# A nanobody against a YabP/YqfC family sporulation protein

The binder covered a surface made mostly of β-strands on a YabP/YqfC family sporulation protein from Oscillospiraceae. This surface offered hydrophobic side chains, exposed backbone and acidic residues. All structures and outcomes were computed, not measured, and reflect a model's assessment of each variant's interface.

Target sequence: MKRKIKQKIKETLAFPAEVIMDSPKIVLEANYNVWIENYIGIIEYSDKEVKVNTADFIVKITGESLLMDFVTNEDLSISGKITSVVYE

Starting nanobody: QVQLQESGGGLVQAGGSLRLSCVASGRTFGLDQYVWFRQAPGKERKFVAAIVNGSPVYAESVKGRFTISRDNAKNTVHLQMNSLKPEDTAVYYCHSHDKSLGEEYWGKGTQVTVSS

Backbone model:
């Protein structure tokens, strides 16, 4: 809902899309969980690597035993043994 | 033990549709995640779609064309594939994970071939 309303405002006001798009919020919980708010989509998902597209960059999560343990249209959580989180 | 069996693959013309099914049998209680992967010849296995506690999520390459759903009464997960393209040609695998036991299960795969 929040994302839809902001998109409609951007289209009505003729602002450049990148100015109004929601930036992701990324929360690391030690090395066992990554929460991502306002993701666009999943580029890659495996037990060793997850790539998540966002408005600002790709979030690349590397580790072992990675899995999505929570997902909605706007937010997701990756759990496992996380070794790196890189913005690309 | 859990066993996963895919079905519904075949040959279809570009623009066509197929519906894949994955039937889970055995000790299926507690399986809360089902994932479809696909593997084209000579390439790595790639994520297609998942249903996690009833919530679907899709790879960007299939979003809007594919729909994943789960029929809990039949322990079956479906992948409705519309507007198929030749690049969707692959063996499609059903996968599930039991988080509490740390066990993962794979089906044997079903071939999807999309001709132009």
């Amino acid at each position: 809902m929040k994302r839809k309303i902001k998109q409609k405002i951007k289209e009505t006001l003729a602002f450049p899309a990148e100015v109004i798009m929601d930036s992701p919020k990324i929360v690391l919980e030690a090395n066992y969980n990554v929460w991502i708010e306002n993701y666009i989509g999943i580029i890659e998902y495996s037990d060793k690597e997850v790539k998540v597209n966002t408005a600002d960059f790709i979030v690349k999560i590397t580790g072992e035993s990675l899995l999505m343990d929570f997902v909605t249209n706007e937010d997701l959580s990756i759990s496992g043994k996380i070794t790196s989180v890189v913005y690309e | 033990q859990v066993q996963l069996q895919e079905s519904g693959g075949g040959l279809v013309q570009a623009g066509g549709s197929l519906r894949l099914s994955c039937v889970a049998s055995g000790r299926t209680f507690g399986l809360d995640q089902y994932v479809w992967f696909r593997q084209a010849p000579g390439k790595e296995r790639k994520f297609v779609a998942a249903i996690v506690n009833g919530s679907p999520v899709y790879a960007e390459s299939v979003k809007g064309r594919f729909t994943i759903s789960r029929d809990n009464a039949k322990n079956t997960v479906h992948l409705q594939m519309n507007s198929l393209k030749p690049e969707d040609t692959a063996v499609y695998y059903c996968h599930s994970h039991d988080k509490s036991l740390g066990e993962e299960y794979w089906g044997k795969g079903t071939q999807v071939t999309v001709s132009s």

Numbering runs sequentially along each chain and follows no antibody scheme. Two stretches of the target formed most of the site: Tyr39 to Tyr45, and Leu67 to Asn73. The nanobody met the first largely through framework residues, including Phe37, Lys46, Phe47 and Glu60, and the second through its three complementarity-determining regions (CDRs). Every substitution was made in the nanobody, and each step was compared with the running best, initially the starting design.

## Step 1: A59F

Ala59, in CDR2, only grazed the target's Ile42. The model suggested that A59F left affinity lower than before, so alanine stayed.

Phenylalanine lay against the target's Ile43, and other contacts appeared nearby, but the backbone hydrogen bond between the binder's Glu60 and the target's Ile42 disappeared. The ring may have pushed the two backbones apart.

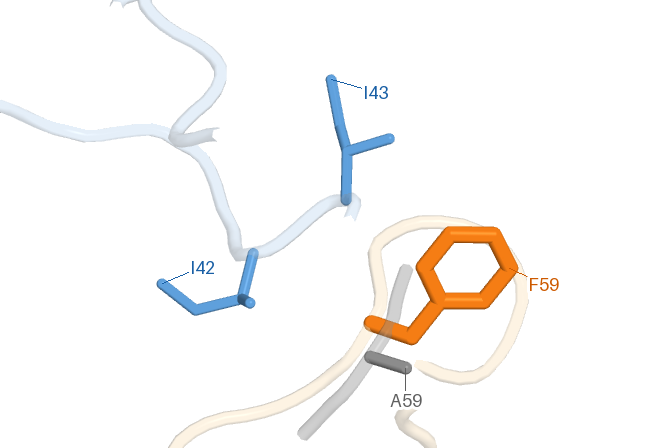
A59F beside target Ile42 and Ile43, with the old side chain gray, the new one orange and target residues blue. Dashes in these pictures mark polar contacts in a single prediction; the description keeps to bonds found in a majority of the models.

## Step 2: V52I/A59V

In CDR2, Val52 rested against the target's Asp69 and Val71, while Ala59 grazed its Ile42. The predicted interaction with the V52I/A59V variant benefited, and it became the running best.

Ile52 also reached the target's Met68, and Val59 met its Ile43 without costing the neighboring backbone bond, although some contacts with Tyr45 and Met68 faded elsewhere. Modest hydrophobic growth plausibly suited these surfaces, but neither substitution could be credited alone.

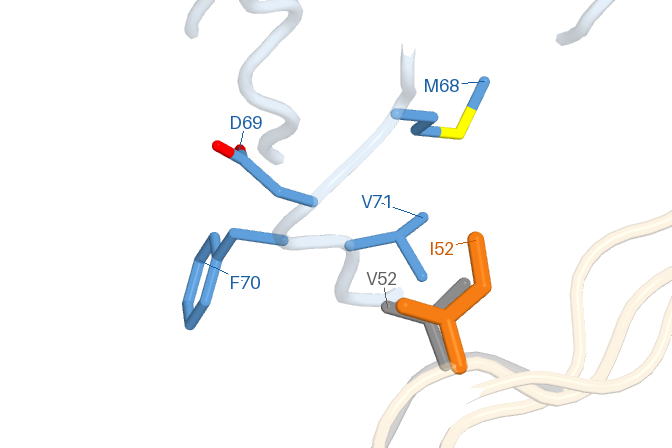
V52I with target Met68, Asp69, Phe70 and Val71.

## Step 3: S55D/Y58Q/V59T

In CDR2, Ser55 touched the target's Val71 and hydrogen-bonded to its backbone, Tyr58 brushed its Ile42, and Val59 leaned on its Ile43. For S55D/Y58Q/V59T, the computed binding verdict was unfavorable, and the set was dropped.

Asp55 kept the contact without the bond, Gln58 remained peripheral, and Thr59 bonded to the target backbone at Ile42 and Ile43. Placing charged and polar groups beside hydrophobic side chains may have cost more than the new bonds repaid.

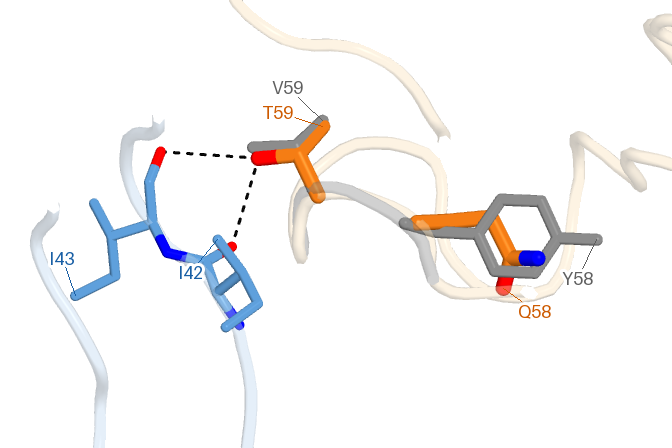
V59T and Y58Q near target Ile42 and Ile43.

## Step 4: Q33H

Gln33, in CDR1, hydrogen-bonded to the backbone of the target's Met68. The model suggested that Q33H raised affinity, and histidine was carried forward.

His33 preserved that bond, added one to the target's Tyr45, and settled against both Tyr45 and Leu67. The binder's Lys99 also gained contact with Leu67. A flat ring with polar nitrogens probably suited a spot offering both backbone and hydrophobic surface.

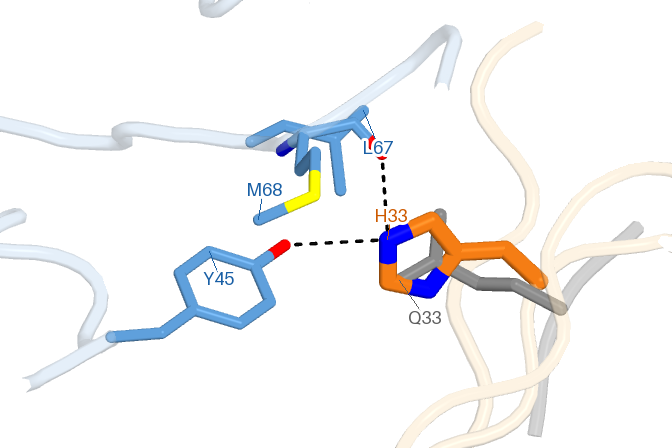
Q33H with target Tyr45, Leu67 and Met68.

## Step 5: H33Q/V59A/K99R

His33 engaged the target's Tyr45, Leu67 and Met68, and Val59 touched its Ile43. Lys99, in CDR3, lay along the target's Leu67 and formed a salt bridge with Asp69. The modelled interaction with the H33Q/V59A/K99R variant suffered severely, and the running best stood.

Gln33 kept the hydrogen bonds but lost the ring's packing, Ala59 left Ile43, and Arg99 made no salt bridge despite its charge. Reversing Q33H probably contributed, though the other substitutions may have added to the cost.

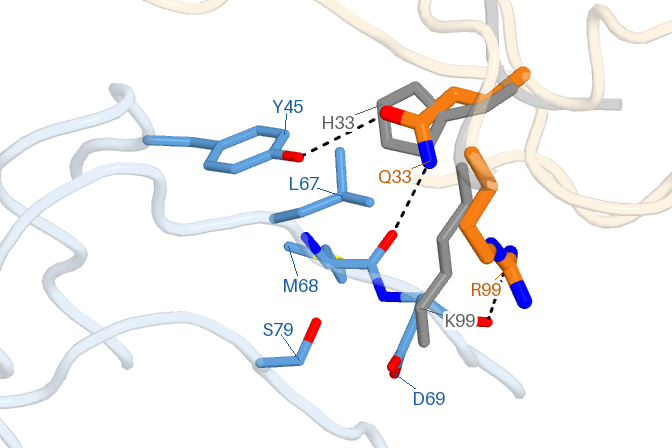
H33Q and K99R with target Tyr45, Leu67, Met68 and Asp69.

## Step 6: I52L/Y58F/V59R

Ile52 covered the target's Met68, Asp69 and Val71, Tyr58 skimmed its Ile42, and Val59 met its Ile43. The predicted verdict on I52L/Y58F/V59R was strongly unfavorable, so none was kept.

Leu52 traded Met68 for the target's Phe70, and Phe58 stayed marginal. Arg59 bonded to the Ile43 backbone and formed a salt bridge with the target's Glu44. These attractive-looking contacts did not explain the loss, although bulk at position 59 was again a suspect.

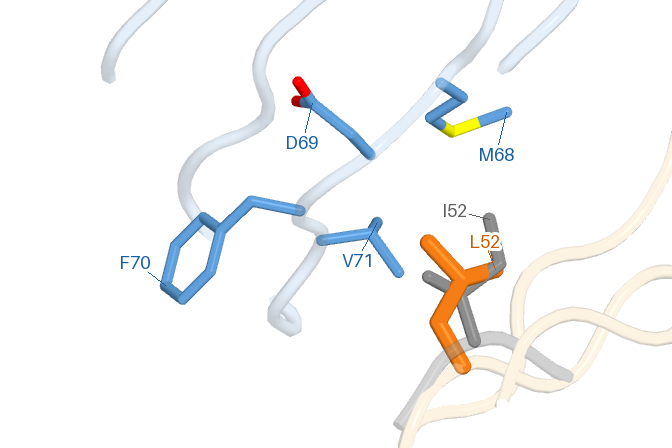
I52L with target Met68, Asp69, Phe70 and Val71.

## Step 7: I52W/H97I

Ile52 sat against the target's Met68, Asp69 and Val71, and His97, in CDR3, against its Leu67. The model put affinity far lower with I52W/H97I, and the pair was discarded.

Trp52 lost Met68, while Ile97 still touched Leu67. Despite some gains elsewhere, the binder's His33 lost its hold on Tyr45 and Leu67. Either new side chain could have disturbed that neighboring cluster.

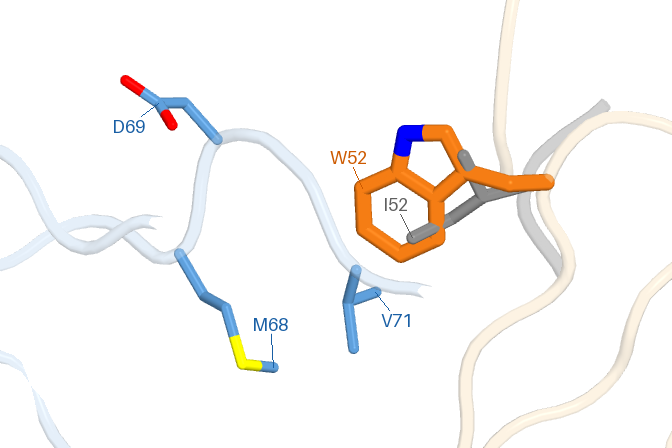
I52W with target Met68, Asp69 and Val71, the old binder laid onto the new pose.

## Step 8: S55N

Ser55 touched the target's Val71 and bonded to its backbone. The predicted interaction with the S55N variant was essentially unaffected, and serine remained.

Asn55 reproduced both contacts. Its small, neutral amide could apparently stand in for the hydroxyl.

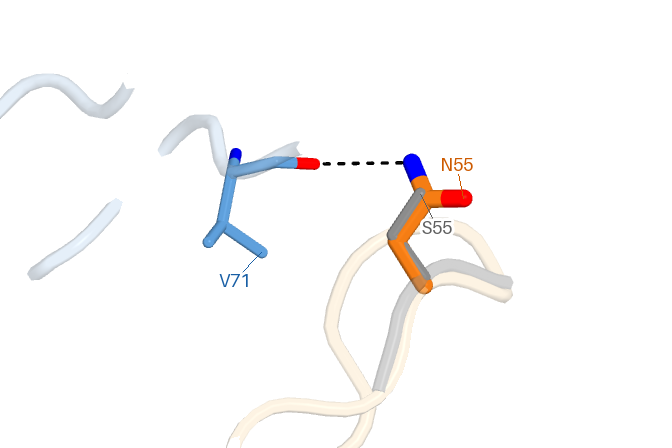
S55N beside target Val71.

## Step 9: Y58H

Tyr58 made only glancing contact with the target's Ile42. For Y58H, the computed binding verdict was favorable, and this variant became the running best.

His58 was just as peripheral, so the contacts did not explain the gain. An indirect effect on the shape of CDR2 was one possibility.

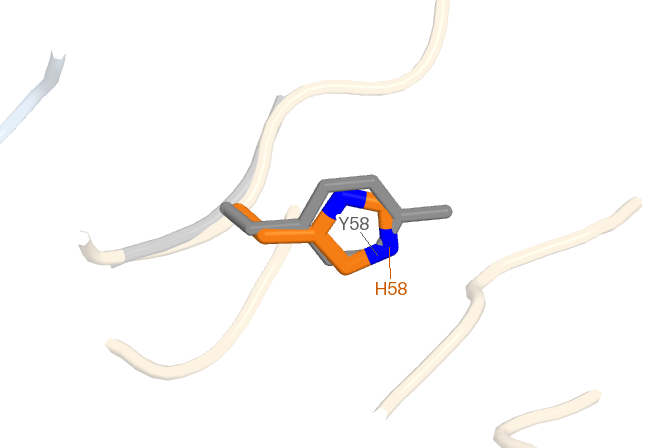
Y58H, with no target residue close enough to be drawn.

## Step 10: H58F/K99H

His58 brushed the target's Ile42, while Lys99 touched its Leu67 and paired with its Asp69. The model suggested that H58F/K99H lowered affinity, and neither was retained.

His99, shorter and mostly uncharged, kept Leu67 but lost the salt bridge, and the binder's His33 lost its bond to Tyr45. The missing charge pair was a plausible cause, but Phe58 also restored a tyrosine-like ring where histidine had done better.

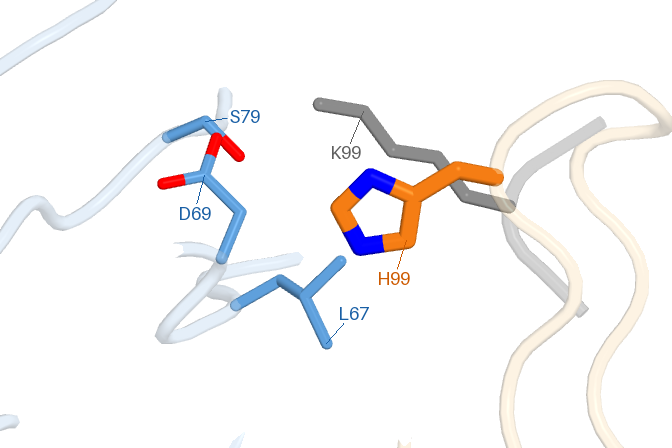
K99H with target Leu67, Asp69 and Ser79.

## Step 11: A50I/V57A/V59A

Within CDR2, Ala50 had no stable target contact, Val57 touched the target's Val71, and Val59 its Ile43. The modelled interaction with the A50I/V57A/V59A variant benefited, and all three were carried forward.

Ile50 reached the target's Met68, Ala57 still met Val71, and Ala59 withdrew from Ile43. The binder's Ile52 gained Phe70 and its Phe37 met Tyr45, while His33 remained an anchor despite losing its Tyr45 bond. Filling space beside Met68 while trimming elsewhere may have improved the fit, though no substitution was tested alone.

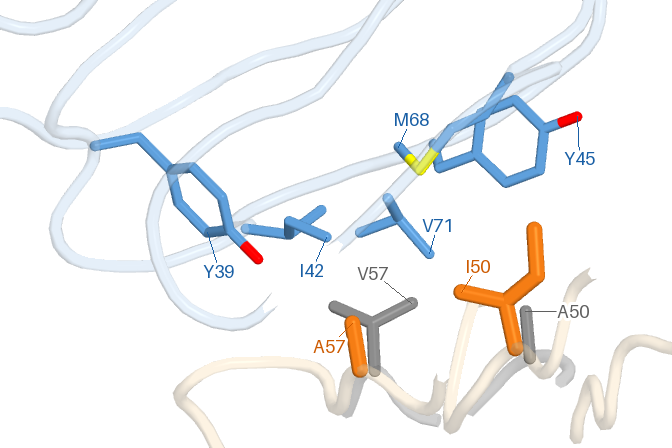
V57A and A50I with target Tyr39, Ile42, Tyr45, Met68 and Val71.

## Step 12: V35F/I52V/A59V

Val35, in CDR1, grazed the target's Tyr45, Ile52 spanned its Met68 through Val71, and Ala59 grazed its Ile42. The predicted verdict on V35F/I52V/A59V was unfavorable, leaving the running best in place.

Phe35 pressed against Tyr45 and Val59 regained Ile43, while Val52 kept only faint contact with Asp69 and Val71. Added bulk may have held the binder away from that strand, but the cause was not isolated.

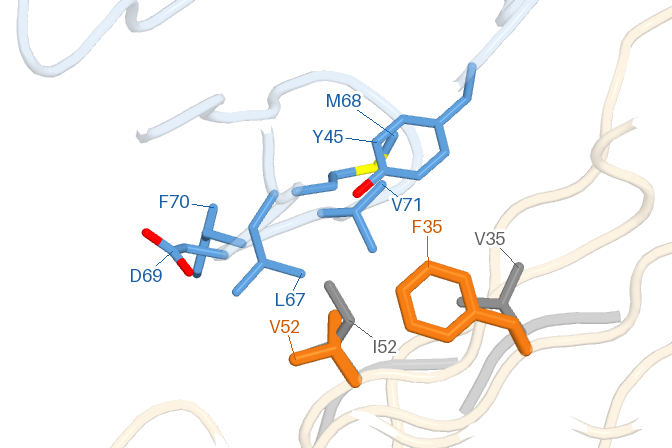
I52V and V35F with target Tyr45 and Leu67 through Val71.

## Step 13: I52P

Ile52 lay along the target's Met68, Asp69, Phe70 and Val71. The model suggested that I52P left affinity far lower, and isoleucine stayed.

The binder shifted, bringing Pro52 against the target's Val71 and Thr72. Its His33 lost Leu67, Ile50 lost Met68, and Ser55 bonded to Asn73 instead of Val71. Proline restricts the backbone and lacks an amide hydrogen, so it probably distorted CDR2.

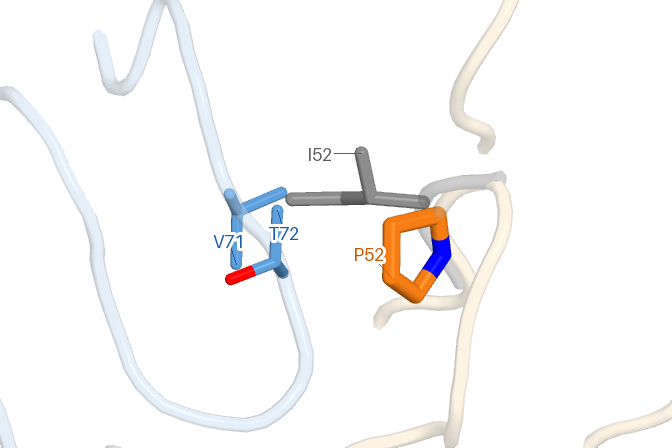
I52P with target Val71 and Thr72, the old binder laid onto the new pose.

## Step 14: S55V

Ser55 hydrogen-bonded to the backbone of the target's Val71. The computed interaction with the S55V variant was about the same, so serine was kept.

Val55 could not form that bond and only skimmed the target's Val71 and Thr72. The bond therefore seemed dispensable.

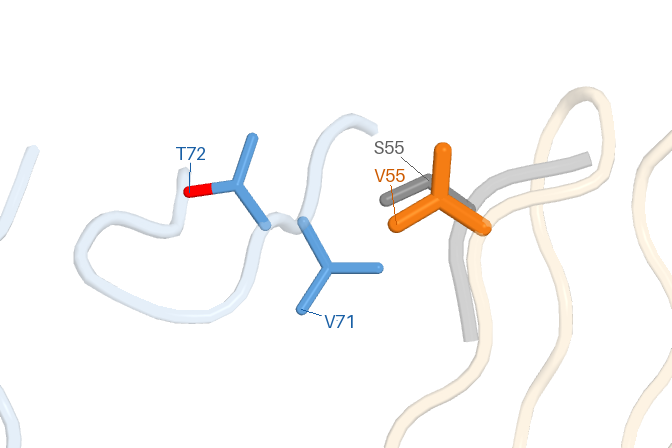
S55V near target Val71 and Thr72.

## Step 15: S55Y

The starting point was again Ser55, bonded to the target's Val71 backbone. For S55Y, the predicted binding verdict was strongly unfavorable, and tyrosine was dropped.

The binder moved, and Tyr55 found no lasting contact. Since valine had given up the same bond harmlessly, the large ring was the likelier problem.

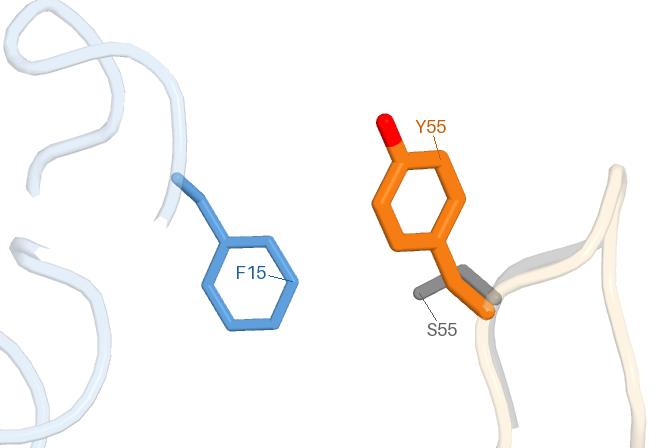
S55Y with target Phe15, the old binder laid onto the new pose.

## Step 16: H58I

His58 only brushed the target's Ile42. The model suggested that H58I left affinity roughly where it was, and histidine remained.

Ile58 was equally marginal. The earlier gain at this position thus seemed not to require histidine's particular chemistry.

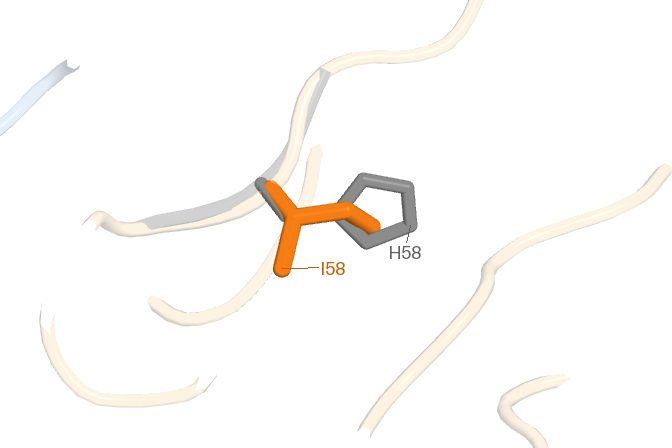
H58I, with no target residue near enough to be drawn.

## Step 17: V35M/A57F

Val35 grazed the target's Tyr45, and Ala57 rested against its Val71. The predicted interaction with the V35M/A57F variant suffered greatly, and the pair was discarded.

The model could not place this binder reliably, so no new contacts could be read. Both substitutions added bulk, making crowding a possible but unconfirmed explanation.

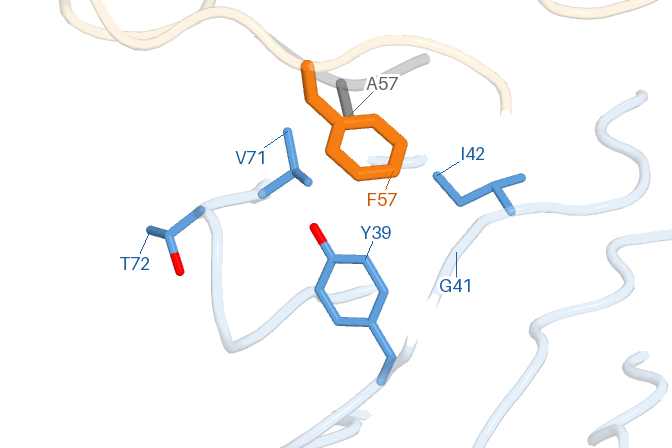
A57F with target Tyr39, Gly41, Ile42, Val71 and Thr72.

## Step 18: H58M

His58 lay at the fringe of the site, skimming the target's Ile42. The computed verdict on H58M was neutral, and the running best stood.

Met58 also made little contact. Histidine, isoleucine and methionine performed alike, hinting that removing tyrosine had mattered more than its replacement.

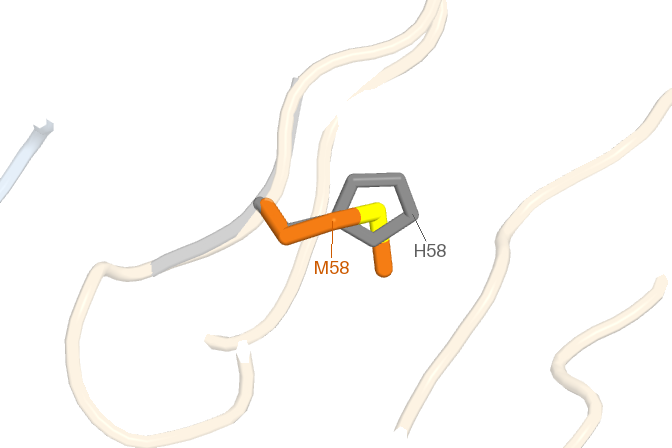
H58M, with no target residue within drawing range.

## Step 19: I52V

Ile52 contacted the target's Met68 through Val71. The model suggested that I52V left affinity about where it was, and isoleucine was retained.

Val52 held only Val71, so the wider contacts appeared unnecessary in this background. This pointed to V35F, A59V or the combination as the source of the loss in step 12.

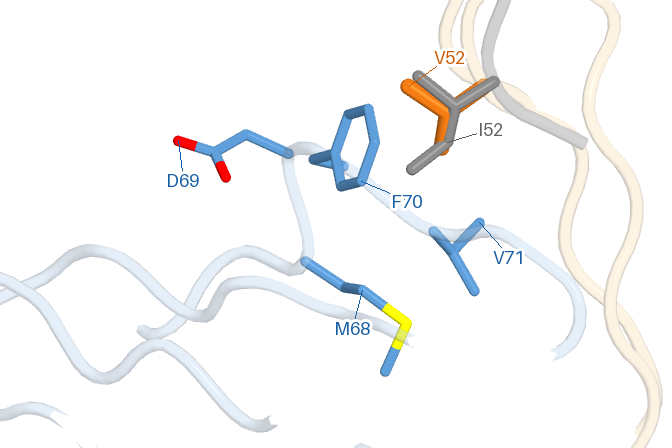
I52V with target Met68, Asp69, Phe70 and Val71.

## What this target wants from a binder

The best design overall came from step 11 and differed from the start by Q33H/A50I/V52I/V57A/Y58H. Its interface was confidently modelled, and its predicted binding was far better than the starting design's.

Final nanobody: QVQLQESGGGLVQAGGSLRLSCVASGRTFGLDHYVWFRQAPGKERKFVAIIINGSPAHAESVKGRFTISRDNAKNTVHLQMNSLKPEDTAVYYCHSHDKSLGEEYWGKGTQVTVSS

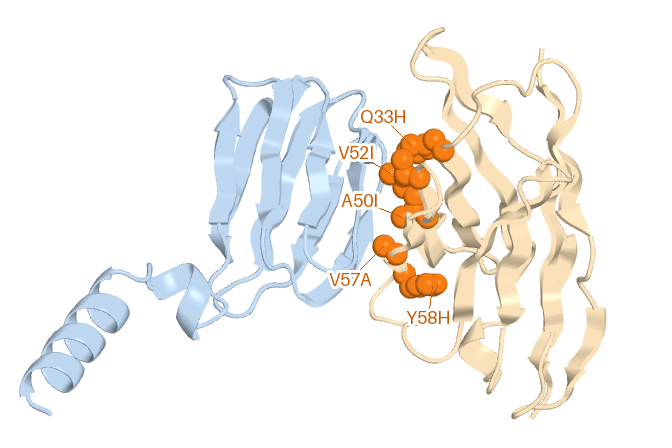
The final complex, with the target pale blue, the binder pale orange and side chains that differ from the start as orange spheres.

Along the target's Leu67 to Val71 strand, the predictions favored histidine at binder position 33, covering Leu67 while bonding to the Met68 backbone, and isoleucine or valine at 52. Ile50 against Met68 and Ala57 against Val71 were favored as part of a set. His97 covered Leu67, and Lys99 paired with Asp69, a bridge that neither arginine nor histidine reproduced.

The other stretch was held by framework residues that were never varied: aromatic Phe37 and Phe47 against the target's Tyr45 and Ile42, Lys46 paired with its Glu44, and Glu60 and Lys63 bonded to its backbone.

The predictions favored compact side chains at binder positions 55 and 59, and accepted histidine, isoleucine or methionine at 58. They argued against proline at 52, tyrosine at 55 or 58, and phenylalanine at 59. Larger residues at 35 and 57, and tryptophan at 52, were also suspect, though tested only in combinations. Overall, the model favored a close fit to the strands over extra bulk or additional polar contacts.